Interviewer: The target is the MmcQ protein from Ruminococcus: MISRRETVIAHIKSEYSVSPEYLFEGDFDTAVFRHNDTKKWFGIIMKVKCSTLGIEGEGTVDVMNVKCDPLLVDILVQRESFLRAYHMNKRLWVSILIDSEIEEGEIFGLIEQSFQLTDKKKGKKNDGDNLQKTRRKRP

The starting nanobody, numbered sequentially rather than by an antibody scheme, is: EVQLVESGGGLVQPGRSLTLSCAASGSDLDRYAFGWYRQAPGKQRELVAAIRRAIILEADSVKGRFTISRDNAKNSIYLQMNSLRPEDTALYYCARGEPGREEPAYWGQGTQVTVSS

The predicted pose of the binder on its target:
């Protein structure tokens, strides 16, 4: 039995040969996915309190941020499985509630979009800067 | 030159189907997101469907009835509208997104869809 987080990690490893990185001191719940060559971020999974996200439920949920075409963000956030990006640029990223009823294939398709949008010449440099301001980075 | 030309609108009875087409000259369909918007008289324009490569999204108001698709060989974007209702009556626009911009950069002229008994 494996979690949705583990399913996503396995998929990214299989498709892109990218393993999660735990870049923040004392935080083993925040998994960052970067292009191997450029180190540009294309995904991040965080454990976030439901209250912090303004959603129903007790405890925490896994939230995955992916880079997303702004046109798509506006449709996606109409759905219960999506939120405007947590801790990242809300116009260029979207948050996915990966433990929700969202289909795995839809999560994988959004990861593929993010991978392509961050591939080399069109992506922003290190879009994770806002999150890094709020947490200590590992050496 | 980037141009978007919609076609396929018309007058139809409730429950019928229509297919809208958007000829997207000057655009690589694999590089950009495309959307169908609609605007009814006196209402705000709304995005009803969007596509980028394998990502296909329909707004909740039309989910299960409208399907966006594309054909790279014909350089065209389509909106299949099934089970049409009077509230679907609107001017329908094709639009191309631009990476890094909140609003689409390019819009078509629109094609009218009227659903009436």
């Amino acid at each position: 039995m494996i979690s949705r987080r583990e399913t996503v990690i396995a998929h990214i490893k299989s498709e892109y040969s990218v393993s999660p990185e735990y870049l923040f001191e004392g935080d083993f719940d925040t998994a960052v996915f970067r292009h191997n060559d450029t180190k540009k971020w294309f995904g991040i999974i965080m454990k976030v309190k439901c209250s912090t996200l303004g959603i129903e439920g007790e405890g925490t949920v896994d939230v995955m941020n992916v880079k997303c075409d702004p046109l798509l963000v506006d449709i996606l956030v109409q759905r219960e499985s999506f939120l405007r990006a947590y801790h990242m640029n809300k116009r260029l990223w979207v948050s996915i509630l990966i433990d929700s009823e969202i289909e795995e294939g839809e999560i994988f398709g959004l990861i593929e979009q993010s991978f392509q949008l961050t591939d080399k010449k069109k992506g922003k440099k290190n879009d994770g800067d806002n999150l890094q301001k709020t947490r200590r980075k590992r050496p | 030159e980037v141009q978007l030309v919609e076609s396929g609108g018309g007058l139809v009875q409730p429950g019928r189907s229509l297919t809208l087409s958007c000829a997207a000259s000057g655009s690589d369909l694999d590089r950009y997101a495309f959307g169908w918007y609609r605007q009814a008289p006196g209402k705000q324009r709304e995005l009803v469907a969007a596509i980028r490569r394998a990502i296909i999204l329909e707004a909740d108001s039309v989910k299960g009835r409208f399907t966006i698709s594309r054909d790279n060989a014909k350089n065209s974007i389509y909106l299949q509208m099934n089970s049409l209702r009077p509230e679907d009556t609107a001017l329908y626009y094709c639009a191309r997104g631009e990476p890094g911009r909140e609003e689409p950069a390019y819009w078509g002229q629109g094609t009218q869809v009227t659903v009436s008994s």

Designer: All structures and binding effects here are computed predictions, not experimental findings.

Interviewer: The first mutant is A50I in the binder's CDR2, where Ala50 rests against the target's Leu71. Does it improve predicted binding, or is it a liability?

Designer: It's predicted to be a serious liability, with no reliable binding pose. Isoleucine is hydrophobic too, but its branched side chain probably needs more room than Leu71 leaves.

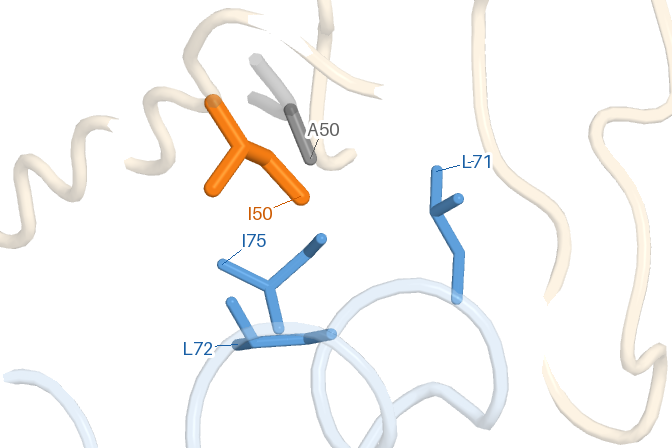
A50I, with the old side chain gray, the new one orange, and target residues Leu71, Leu72 and Ile75 blue. Only one of the repeated predictions is pictured each time, with dashes for its possible hydrogen bonds; the text counts only contacts that most of the models share.

Interviewer: Glu58 in CDR2 only grazes the target's Ile75. Is E58Y predicted to strengthen or weaken binding?

Designer: To weaken it greatly, leaving the binder's placement uncertain. The aromatic ring may be hard to accommodate, though such a slight original contact doesn't explain the loss.

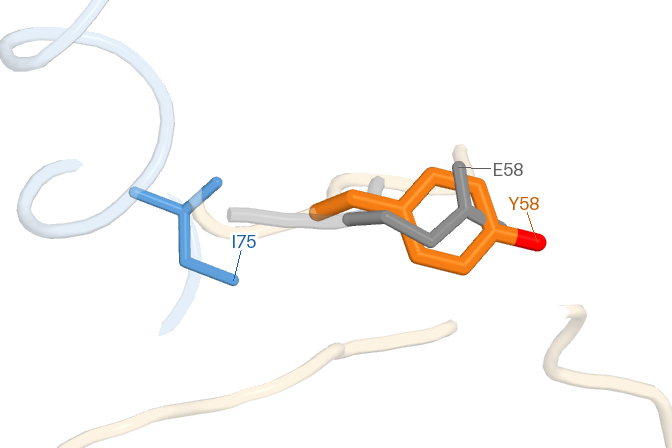
E58Y, overlaid on the parent's pose, beside the target's Ile75.

Interviewer: G97L replaces a CDR3 glycine that just brushes the target's Leu71. How would you summarise the consequence?

Designer: Sharply reduced binding is predicted, and no convincing complex forms. Glycine has no side chain, so adding leucine's could obstruct a close approach to the target helix.

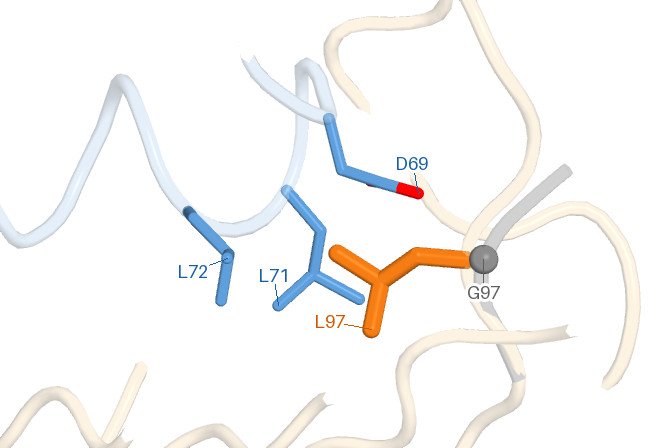
G97L, overlaid on the parent's pose, with target residues Asp69, Leu71 and Leu72.

Interviewer: Arg52 in CDR2 lies against the target's Gln113. Is R52P likely to make the binder stickier?

Designer: No, likely far less sticky, with no dependable pose. Proline lacks arginine's reach and constrains the backbone, so it may both remove a contact and distort the loop.

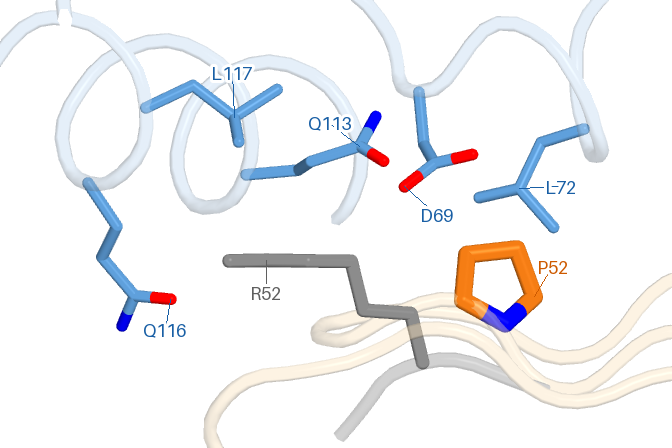
R52P, overlaid on the parent's pose, with target residues Asp69, Gln113, Gln116 and Leu117.

Interviewer: Glu102 in CDR3 leans on the target's Arg91. Briefly, how does E102D change binding?

Designer: It badly erodes predicted binding, and the new contacts can't be trusted. Aspartate keeps the negative charge, so charge alone isn't sufficient. Perhaps a carboxylate sits poorly when held closer to the backbone.

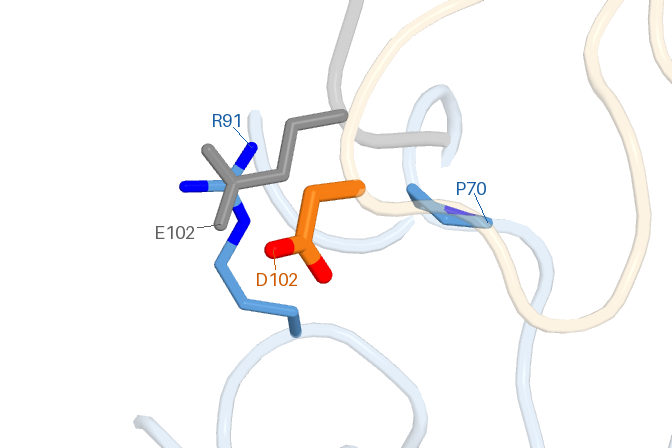
E102D beside the target's Pro70 and Arg91.

Interviewer: E102R reverses the charge of that same neighbour of Arg91. Suppose I claim it binds better than the parent. Agree or disagree?

Designer: Disagree; it's predicted to bind far worse, again without a credible pose. A long, positive side chain might repel the target's arginine. The starting design remains the parent.

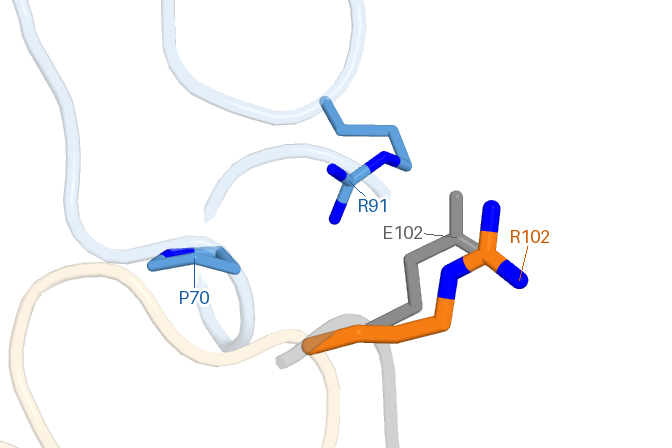
E102R beside the target's Pro70 and Arg91.

Interviewer: Ile55 in CDR2 contacts the target's Leu72 and Gln113. Is I55M an improvement or a liability?

Designer: A major liability in the prediction, which finds no clear docking arrangement. Compact, branched isoleucine probably fits between these helical residues better than the longer, more flexible methionine.

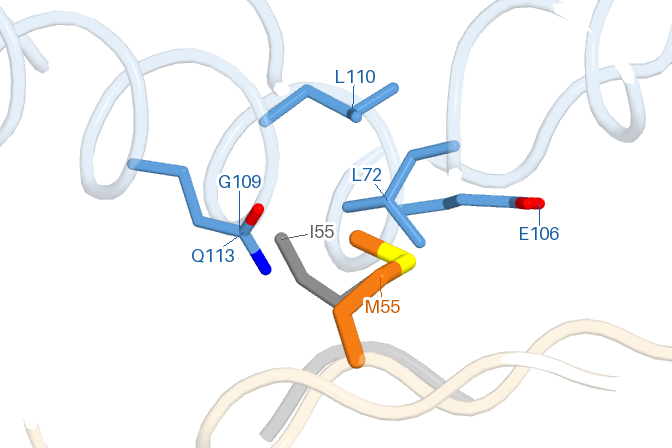
I55M among target residues Leu72, Gly109, Leu110 and Gln113.

Interviewer: Pro99 in CDR3 has no lasting contact with the target. Should we expect P99R to strengthen or weaken binding?

Designer: It's predicted to strengthen it, and this mutant becomes the parent. The binder shifts, Arg99 hydrogen-bonds to the target backbone at Leu117 and Asp119, and the binder's Glu102 gains a hydrogen bond to the target's Asn89. Those bonds needn't be the cause, since removing proline may itself let the loop settle better.

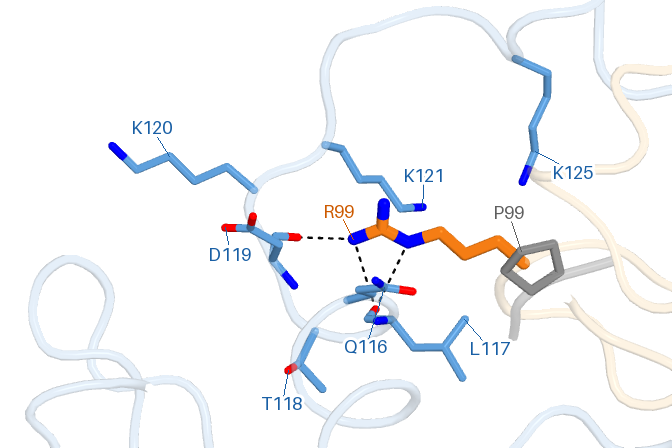
P99R, with the old binder overlaid on the new pose, near target residues Leu117, Thr118, Asp119 and Lys120.

Interviewer: Ile56 in CDR2 also lacks a consistent target contact. What is the consequence of I56A?

Designer: Enhanced binding is predicted, so the substitution is carried forward. Ala56 doesn't engage the target either, but the pose moves. The binder loses Tyr37's contact with target Leu71, Arg52's hydrogen bond to target Gln116, and Glu102's to target Asn89. The contacts don't explain this gain.

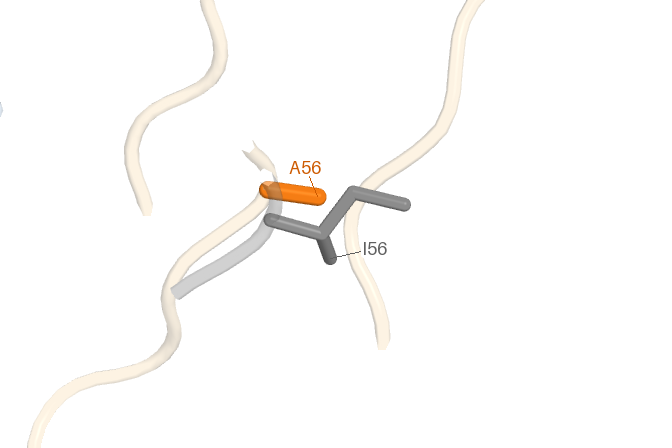
I56A, with no target residue close enough to be drawn.

Interviewer: Ala33 in CDR1 sits against the target's Asp69. Is A33S likely to make the binder stickier?

Designer: Yes, likely stickier, and it joins the parent. Ser33 keeps the contact and adds a hydrogen bond to Asp69, suggesting that a small hydroxyl suits this carboxylate. Meanwhile, the binder's Arg52 trades its salt bridge with Asp69 for simple packing, and its Arg53 settles against the target's Gln116.

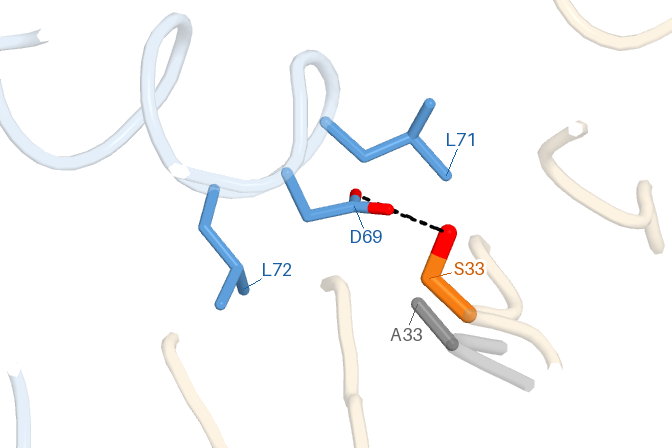
A33S with target residues Asp69, Leu71 and Leu72.

Interviewer: The binder's Arg99 now hydrogen-bonds to the target backbone at Leu117. What does R99E do to binding?

Designer: It leaves predicted binding about as it is, so the parent keeps arginine. The pose shifts, Glu99 only skims Leu117, and the binder's Arg53 loses its packing against target Gln116. That suggests the earlier gain owes more to removing proline than to arginine's charge or hydrogen bonds.

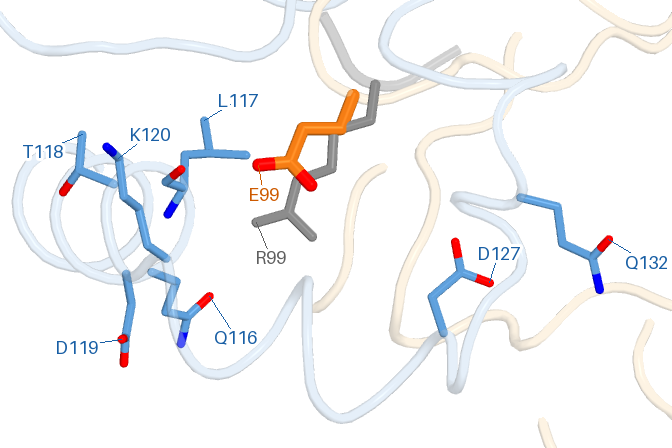
R99E near target residues Gln116, Leu117, Asp119 and Lys120.

Interviewer: S33K replaces the serine bonded to the target's Asp69 with lysine. I claim this mutant beats the parent. Do you agree?

Designer: No, modelled binding is far worse, with no trustworthy pose, so Ser33 stays. Lysine could in principle pair with aspartate, but it is probably too large for a site that accepts alanine and serine.

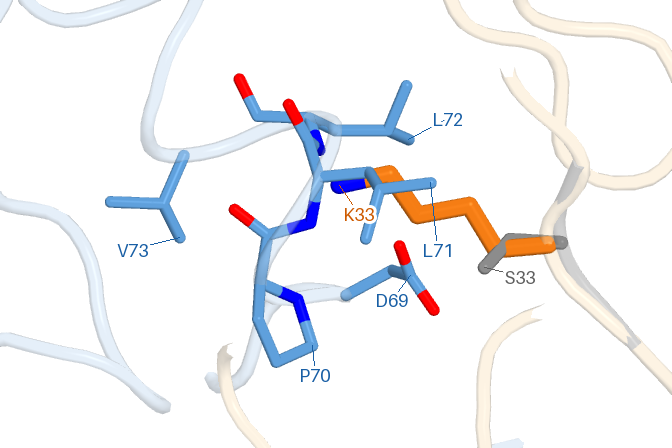
S33K, overlaid on the parent's pose, with target residues Asp69 through Val73.

Interviewer: Asp28 in CDR1 makes no persistent contact with the target. Does D28L help or hurt?

Designer: Neither; it's predicted to be neutral and isn't kept. Leu28 finds no stable partner either, which probably explains why exchanging a charge for a hydrophobic group matters little.

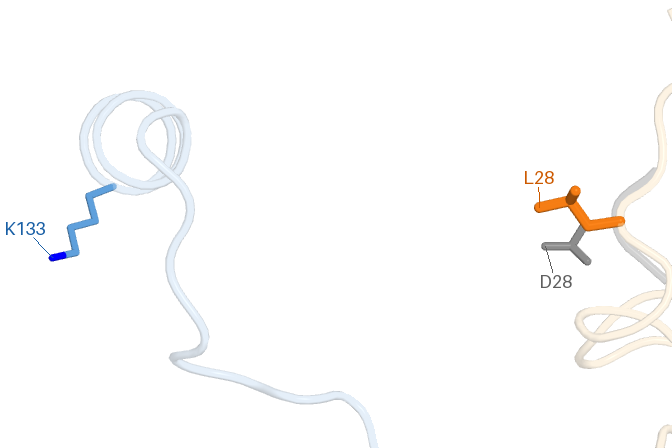
D28L with the target's Lys133.

Interviewer: Arg31 in CDR1 lightly brushes the target's Asp127, Gly128 and Leu131. Does R31Q strengthen or weaken binding?

Designer: Predicted binding stays about the same, and the parent is unchanged. The binder repositions and Gln31 holds no regular contact, so those glancing interactions seem to contribute little.

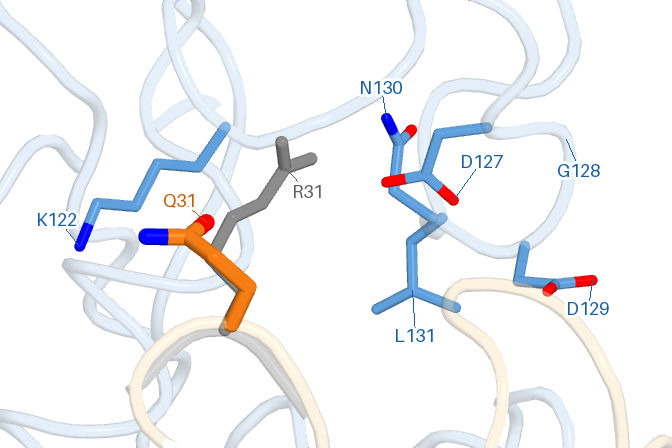
R31Q near target residues Lys122, Asp127, Gly128 and Leu131.

Interviewer: In this parent, Glu102 both rests against the target's Arg91 and forms a salt bridge with it. How would you sum up E102S?

Designer: Essentially unaltered binding is predicted, so Glu102 stays. Ser102 still contacts Arg91 without the salt bridge, which therefore looks dispensable. Aspartate and arginine may introduce a badly placed charge that serine avoids, though those substitutions belong to a different parent.

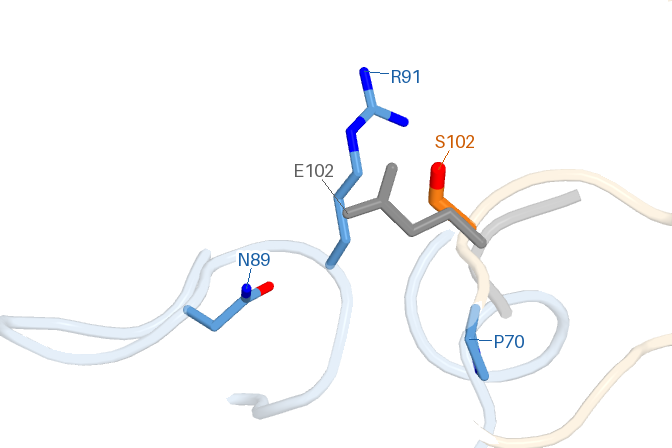
E102S with target residues Pro70, Asn89 and Arg91.

Interviewer: Which design comes out best overall?

Designer: The one carrying A33S, I56A and P99R. It is predicted to bind far better than the start, with a confidently modelled interface. Its sequence is: EVQLVESGGGLVQPGRSLTLSCAASGSDLDRYSFGWYRQAPGKQRELVAAIRRAIALEADSVKGRFTISRDNAKNSIYLQMNSLRPEDTALYYCARGERGREEPAYWGQGTQVTVSS

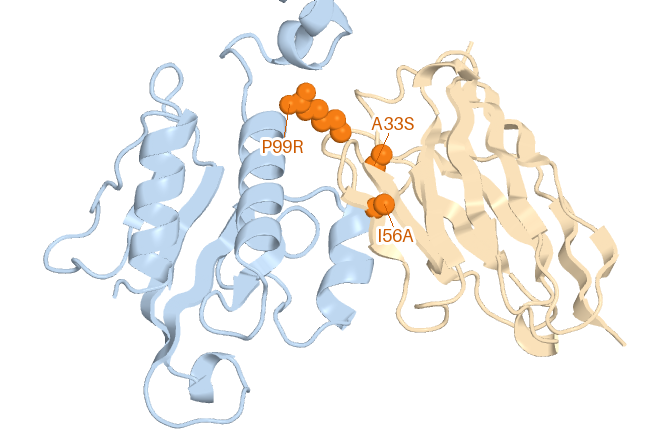
The whole final complex, with the target pale blue, the binder pale orange, and side chains that differ from the start as orange spheres.

Interviewer: What does this target want from a binder?

Designer: The predictions favor hydrophobic cover for the target helix bearing Leu71, Leu72, Ile75 and Leu76, supplied by the binder's Leu47, Ala50, Ile55, Leu57 and Pro104. The fit appears tight, favoring alanine at binder position 50, glycine at 97 and isoleucine over methionine at 55.

Around that patch, they favor polar partners. The binder's small Ser33 hydrogen-bonds to target Asp69, its long Arg52 and Arg53 reach target Gln116, and its Glu58 and Asp60 make backbone hydrogen bonds with target Arg79 and Gln78, respectively. Binder position 102 accepts glutamate or serine against target Arg91, position 99 accepts either charge in place of proline, and 56 does better with alanine than isoleucine. Positions 28 and 31 seem tolerant.

In the binder, the predictions argue against bulk at 33, 50 and 97, tyrosine at 58, proline at 52, and aspartate or arginine at 102.